# Mutations in a nanobody against an Acidiphilium DUF2380 protein

The target is a DUF2380 domain-containing protein from Acidiphilium, possibly a single domain of it. The binder, a nanobody, is modelled against a site made mainly of β-strands and their adjoining loops.

Target sequence: MAFCIGPSVALAHQPTAGAKILVEPFDLFDTSIDHRAFVLADQKRWLVDAVTAMRSELADNKKLTVVNGAVTERATASALNSYQHPSACRSCAIDAARSAGAQYVFIGSIHKVSDLIIYMRGELDSVGHSQPLMVKSMEVKADNKTMILRAAATMVSAINRNLLLKNERP

Starting nanobody: QVQLVESGGGLVRPGGSLRLSCAASGSLSSEVVMGWYRQAPGKQRELVARITSSGRTEYADSVKGRFTISRDNAKNAVYLQMNSLKPEDTAVYYCNAIDIDRPGLQYWGQGTQVTVSS

The predicted pose of the binder on its target:
């Protein structure tokens, strides 16, 4: 029973570095009729708050290292400046993840169908895979900070569940 | 590709009723907002009603209390029951589906004519 000696035993039990995840800024698809400047400014602010909260909450996952905001900003700058809806460009998100040295990327968006019907969509992708690990959409009951942050927290829970299940499978 | 096919339009007298149906051919995502828009000659297309997969609804003020939207998620179908029809309801009615799981993607039907006339 004592033949588990040598380098392969040490390598098999050596902890791997926590996987890196890039959490992109939230995108907005807005087909509502309310384009007043203060409404738009509030929405932008709440989306920044949401992504900031997600990054903080995901940092509690010991199996992950969250790419910090400055690196994220640099890695996503080209897509954010070049596309009206960068969240629709999966290859852009994968490129940003590679540039940041991340194995995963989360792509979040709000779809404001109307003043009454609002969704948050989250997509979790793994670099090197052609299909997302997770696509989750959920209704946001009201266009306010509290409900947007609640939806973001639900996305964190979904990310953690998906990454736990993947890591537990051979 | 998804195609939306409307049916149930026609000519009806004021005060009458019609039921519009719209069925999707092809696979829709699990989270789709379906609805009805209408366009009268010389006017912009306007929302009539929409419904989420969970059953939440939104109606134009001009049709509240007279029109009822419903859907059958298993058939990927949406319906519009139009009661107490008025001449101003005369328009081409279009089925619409917004794919929430694939952002930026929505589908339109070809339209069905509704004419309310004595």
């Amino acid at each position: 029973m004592a033949f588990c000696i040598g380098p392969s035993v040490a390598l098999a039990h050596q902890p791997t570095a926590g996987a890196k995840i890039l959490v992109e800024p939230f995108d907005l698809f807005d087909t509502s009729i309310d384009h007043r400047a203060f409404v738009l400014a509030d929405q932008k602010r709440w989306l920044v708050d949401a992504v900031t909260a997600m990054r903080s909450e995901l940092a509690d996952n010991k199996k992950l290292t969250v790419v910090n905001g400055a690196v994220t900003e640099r890695a996503t700058a080209s897509a954010l400046n070049s596309y009206q809806h960068p969240s629709a460009c999966r290859s852009c998100a994968i490129d940003a993840a590679r540039s940041a040295g991340a194995q995963y990327v989360f792509i979040g968006s709000i779809h404001k169908v109307s003043d009454l019907i609002i969704y948050m969509r989250g997509e979790l992708d793994s670099v090197g895979h052609s299909q997302p690990l997770m696509v989750k959409s959920m209704e946001v009951k009201a266009d306010n900070k509290t409900m947007i942050l609640r939806a973001a927290a639900t996305m964190v829970s979904a990310i953690n569940r998906n990454l736990l299940l993947k890591n537990e499978r051979p | 590709q998804v195609q939306l096919v409307e049916s149930g339009g026609g000519l009806v007298r004021p005060g009458g009723s019609l039921r519009l149906s719209c069925a999707a051919s092809g696979s829709l995502s699990s989270e789709v907002v379906m609805g009805w828009y209408r366009q009268a000659p010389g006017k912009q297309r306007e929302l009539v009603a929409r419904i989420t997969s969970s059953g939440r609804t939104e109606y134009a003020d001009s049709v509240k209390g007279r029109f009822t939207i419903s859907r059958d998620n298993a058939k990927n179908a949406v319906y519009l029951q139009m009661n107490s029809l008025k001449p101003e309801d005369t328009a081409v009615y279009y089925c619409n589906a917004i794919d929430i799981d694939r952002p930026g993607l929505q589908y339109w039907g070809q339209g069905t004519q509704v004419t309310v006339s004595s």

Numbering is sequential along each chain and follows no antibody scheme. At the start, CDR1 lies against target Y119, CDR2 meets E139 and the loop from V113 to I117, and CDR3 covers the strands around H111, R121 and S137.

All structures and outcomes are computed rather than measured, with each effect drawn from a comparison of predicted interfaces. Each candidate adds one mutation to the working design, the best so far, and is judged against it.

## R102T

Binder R102, in CDR3, only grazes target R121. With threonine in its place, predicted binding looks about the same. T102 is equally peripheral, which suggests that neither side chain contributes much. The working design keeps R102.

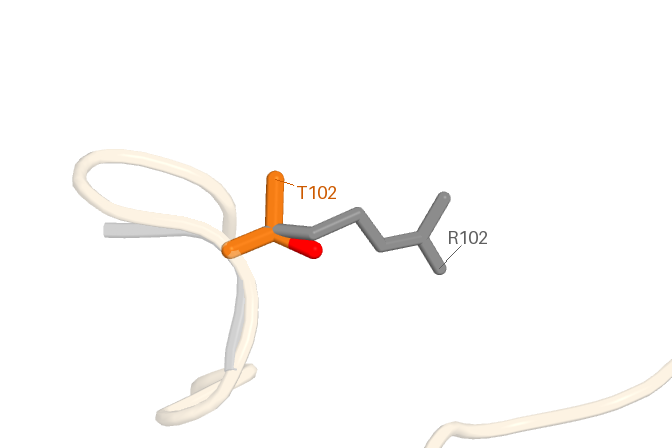
Close-up of R102T, with no target residue near enough to draw; close-ups show the old side chain in gray, the new one in orange and target residues in blue. Only one of the repeated predictions is pictured each time, with dashes for its possible hydrogen bonds; some don't hold up in repeat predictions, and the text doesn't count them.

## E58D

Binder E58, in CDR2, hydrogen-bonds to target S114 and rests against L116. Against the working design, E58D is predicted to lose heavily on binding. D58 keeps both contacts and adds target I117, while binder R56 gains a hydrogen bond to the target K141 backbone. These contacts do not explain the loss, and E58 stays.

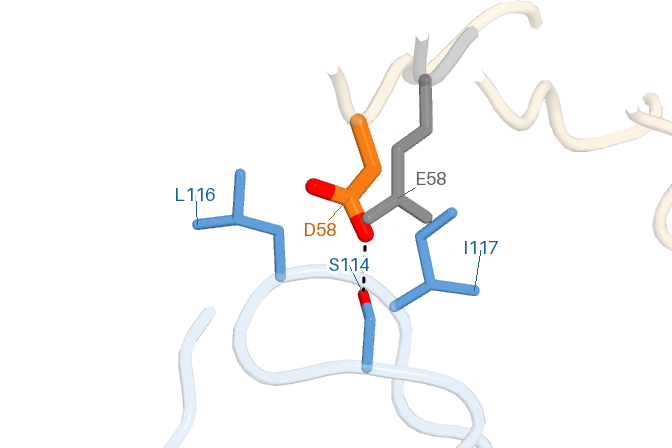
E58D with target S114, L116 and I117.

## T52S

This candidate removes a methyl group from binder T52, a CDR2 residue that touches target I117. The predicted outcome for binding is an improvement, and T52S enters the working design.

S52 still touches I117 and now hydrogen-bonds to target E139. Binder S53 gains side-chain and backbone hydrogen bonds to target Y119, and the binder S54 backbone bonds to E139. In exchange, binder E31 loses its hydrogen bond to Y119 and binder R56 its salt bridge with E139. The smaller side chain probably lets CDR2 settle into a better hydrogen-bonding position.

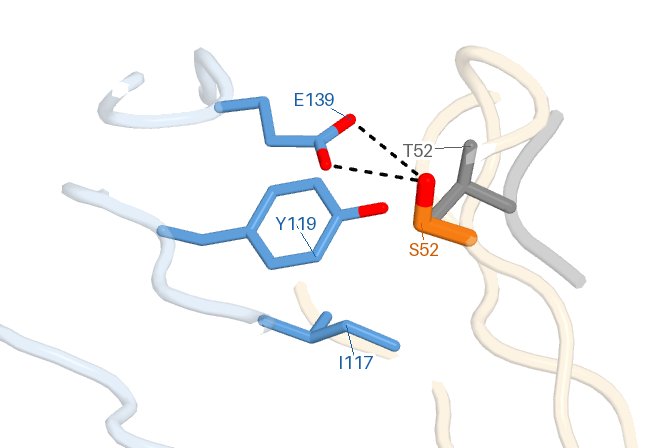
T52S with target I117, Y119 and E139.

## I98V

Binder I98, in CDR3, makes marginal contact with target V113. The I98V mutant looks like a step backward in predicted binding. Valine has no consistent target contact, binder R56 slips off target L116 and I117, and binder E58 leaves I117. The longer isoleucine may help support CDR2 indirectly, and it is retained.

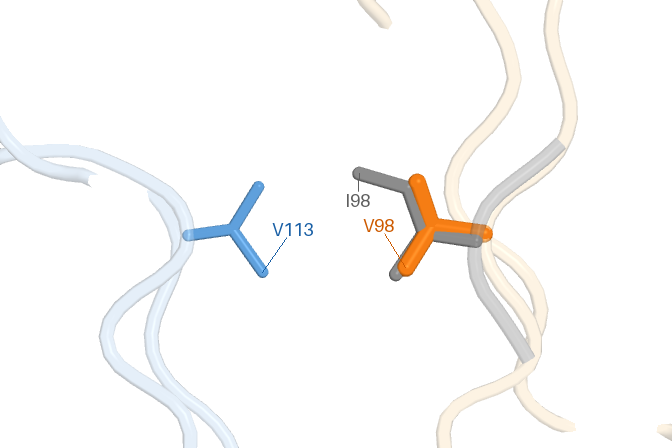
I98V with target V113.

## E58K

This mutation reverses the charge of binder E58, which hydrogen-bonds to target S114 and lies against L116 and I117. E58K is predicted to fall far behind the working design.

K58 touches S114 and forms a salt bridge with target D115, and binder R56 regains its bridge to E139. However, the S114 hydrogen bond is gone, and binder residues 50, 56 and 58 all lose contact with the target's L116–I117 pair. The new charge pairs apparently cannot make up for a poorer fit to this loop, and E58 stays.

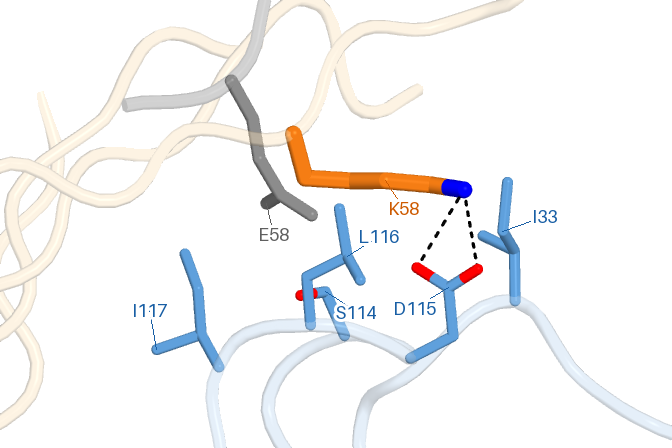
E58K with target I33, S114, D115, L116 and I117.

## S52N

Asparagine replaces binder S52, which touches target I117 and hydrogen-bonds to E139. The computed outcome for binding is a steep decline. N52 bonds to target Y119 and E139 but leaves I117. Binder S53 loses its bonds to Y119, and binder S54 its backbone bond to E139. The larger amide seems to make its own bonds at its neighbours' expense, and S52 is kept.

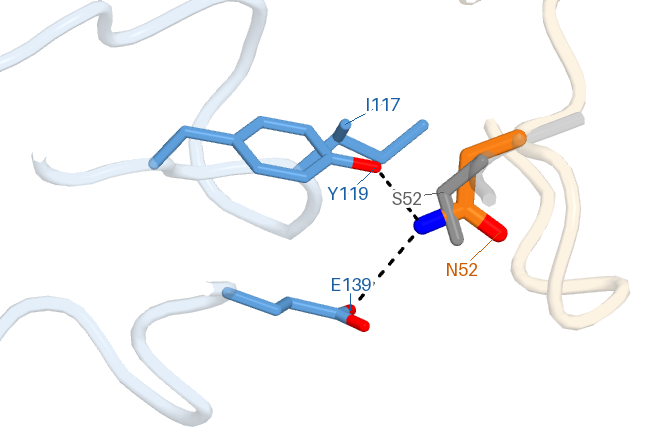
S52N with target I117, Y119 and E139.

## D101E

Binder D101, in CDR3, touches target V135, hydrogen-bonds to S137 and uses its backbone to bond to R121. In predicted binding, the D101E mutant looks like a wash. E101 preserves all these interactions and also leans on S137, so the position appears to accommodate either length of acidic side chain. The working design keeps D101.

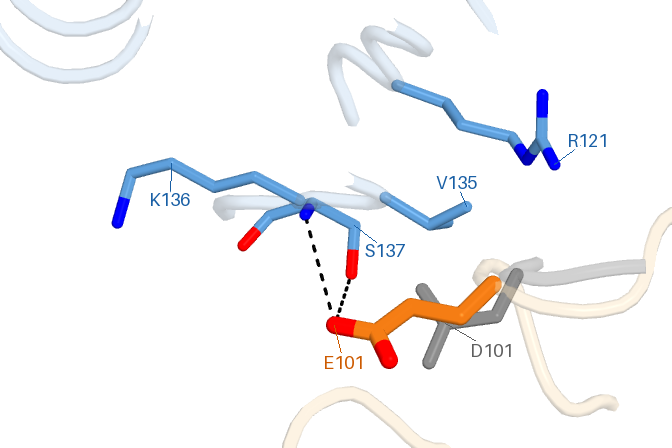
D101E with target R121, V135, K136 and S137.

## S52P

This candidate puts proline at binder position 52, where serine contacts target I117 and bonds to E139. Against the working design, S52P is expected to lose by a wide margin. The nanobody cannot be placed reliably on the target, so no new contacts can be read. Proline lacks a hydroxyl and restricts the backbone, which may distort CDR2. The mutation is discarded.

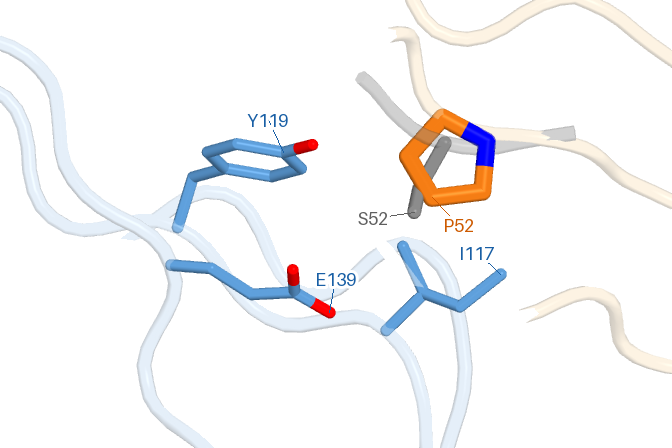
S52P with target I117, Y119 and E139.

## E58A

Binder E58 is cut back to alanine, removing the group that bonds to target S114 and much of the chain lying along L116 and I117. The predicted result is a large decline in binding, and E58 remains.

A58 only brushes S114 and I117. Binder R50 loses target I117, binder R56 loses L116, and the binder S54 backbone no longer bonds to E139. Taken with the aspartate and lysine results, this suggests that both the reach and the acidic group of glutamate matter.

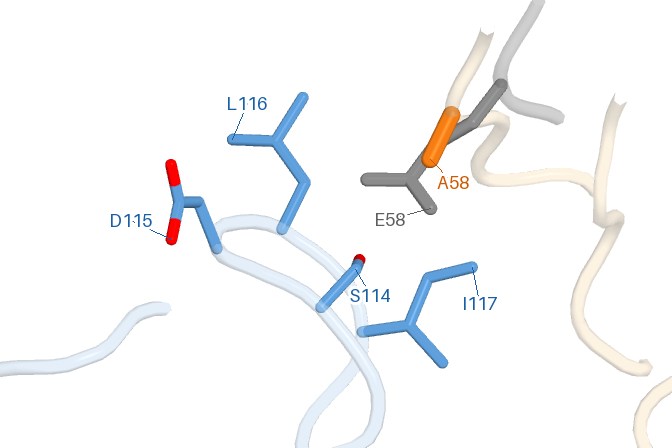
E58A with target S114, D115, L116 and I117.

## R56G

Binder R56, in CDR2, hydrogen-bonds to the target backbone at L116 and K141 and lies across L116 and I117. The R56G mutant looks like a major step backward in modelled binding. No trustworthy arrangement of the complex emerges. Glycine removes a side chain that spans two target loops and adds flexibility, either of which could account for the loss. R56 is retained.

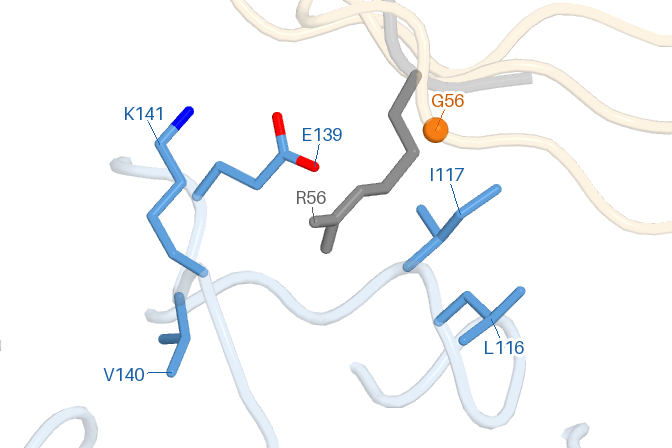
R56G with target L116, I117, E139, V140 and K141.

## R50N

Binder R50, also in CDR2, sits against target V113 and I117. R50N is predicted to bind far less well than the working design. N50 scarcely reaches either residue. Although binder I98 now meets V113, binder R56 comes away from L116 and I117, and binder S54 loses its backbone bond to E139. Arginine's long chain probably covers this hydrophobic patch in a way the short, polar asparagine cannot, and R50 stays.

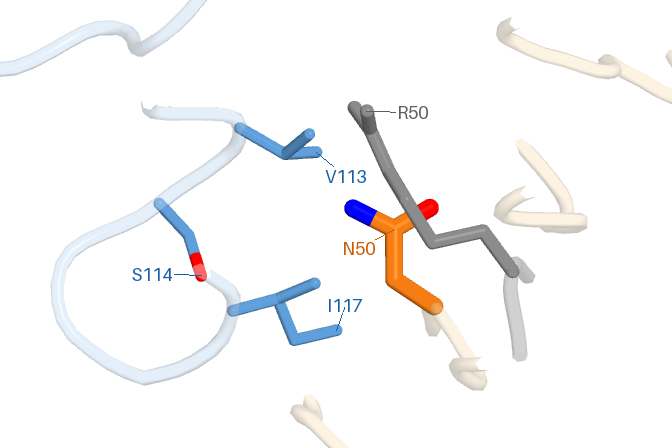
R50N with target V113, S114 and I117.

## S29G

Glycine replaces binder S29, a CDR1 residue with no lasting target contact. The computed outcome for binding is an improvement, and S29G joins T52S in the working design.

G29 does not engage the target either. Binder E31 moves near the like-charged target E139, and binder R56 loses contact with I117, so the contacts offer no explanation for the gain. Glycine may permit a more suitable CDR1 backbone shape.

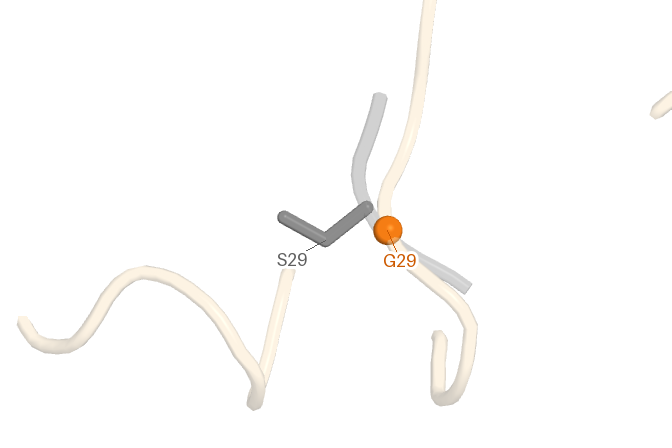
S29G, with no target residue near enough to draw.

## S52T

This mutation restores the original threonine at binder position 52, where serine touches target I117 and bonds to E139. The S52T mutant looks like a setback for predicted binding. T52 keeps I117 but not the E139 bond, and binder S53 loses its bonds to target Y119. Binder R56 recovers its salt bridge with E139, and binder P103 regains target F29. The extra methyl group again seems to hinder the CDR2 hydrogen bonds, and S52 is kept.

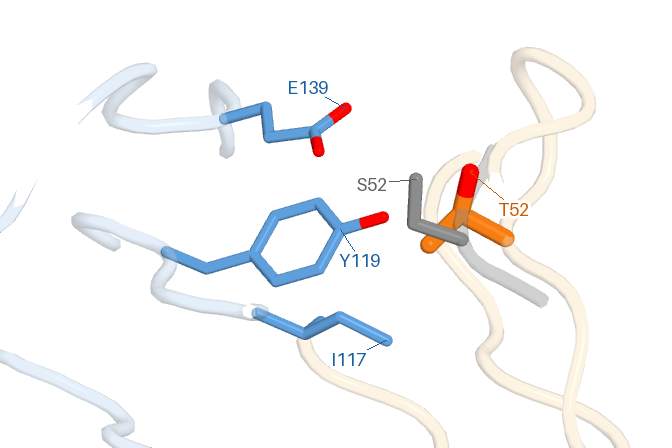
S52T with target I117, Y119 and E139.

## I100D

Binder I100, in CDR3, nestles against target H111, Y119 and S137. Against the working design, I100D is predicted to lose substantially. D100 hydrogen-bonds to H111, still touches Y119 and bonds through its backbone to S137. The likely cost is stripping water from a charged group at a spot suited to a hydrophobic one. The working design keeps I100.

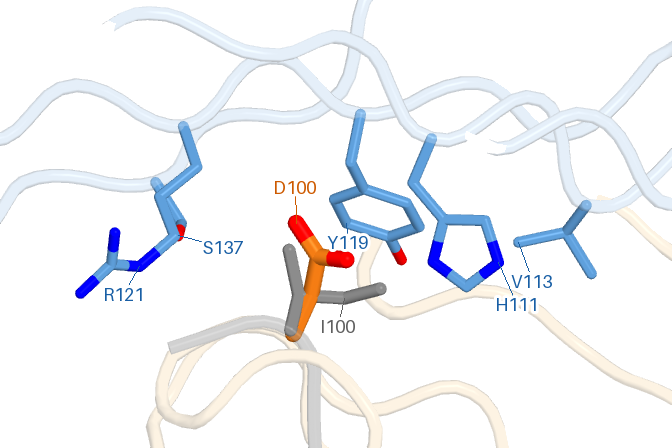
I100D with target H111, V113, Y119, R121 and S137.

## P103N

Asparagine replaces binder P103, a CDR3 residue resting on target R121. The predicted outcome for binding is an improvement, and P103N is carried forward.

N103 contacts target F29, H111 and R121 and hydrogen-bonds to S87, S109 and H111. The backbone of binder I100 also gains a bond to R121. An amide can both donate and accept hydrogen bonds, which probably lets it engage polar groups that proline's ring leaves unused.

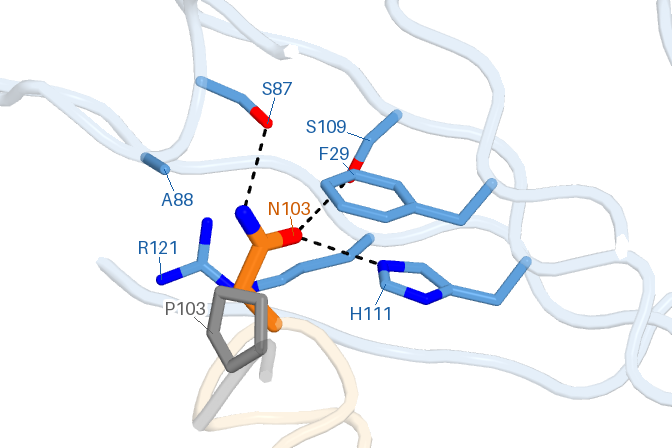
P103N with target F29, S87, A88, S109, H111 and R121.

## S29G/T52S/P103N

The best design overall carries S29G/T52S/P103N. It is predicted to bind far better than the starting nanobody, and its interface is modelled with confidence.

Final sequence: QVQLVESGGGLVRPGGSLRLSCAASGSLGSEVVMGWYRQAPGKQRELVARISSSGRTEYADSVKGRFTISRDNAKNAVYLQMNSLKPEDTAVYYCNAIDIDRNGLQYWGQGTQVTVSS

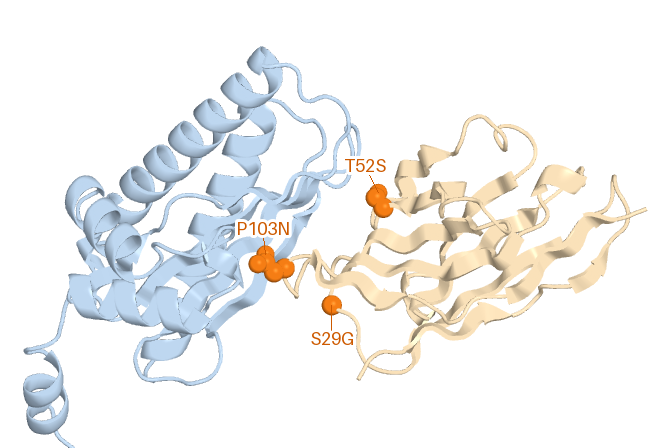
The final complex, with the target in pale blue, the binder in pale orange and the S29G/T52S/P103N changes as orange spheres.

## What this target wants from a binder

The predictions favor an interface carried by CDR2 and CDR3. At the target's V113–I117 loop and nearby K141, they favor the long side chains of binder R50, R56 and E58, where every replacement tried is far worse. Beside target Y119 and E139, they favor a small hydroxyl at binder position 52, which appears to let S53 and S54 hydrogen-bond alongside it.

In CDR3, the preferred residues are a hydrophobic isoleucine at 100, against target H111 and Y119, and a polar asparagine at 103, reaching target S87, S109 and H111. Isoleucine is favored over valine at binder position 98, and glycine over serine at 29 in CDR1, despite little or no direct contact. Binder positions 101 and 102 each tolerate the one substitution tried.

The predictions argue against shortening the long CDR2 side chains, adding bulk or rigidity at binder position 52, and placing an acid at 100. They also give little reason to chase salt bridges, since the one between binder R56 and target E139 reappears in several poorer candidates and is absent from the best design.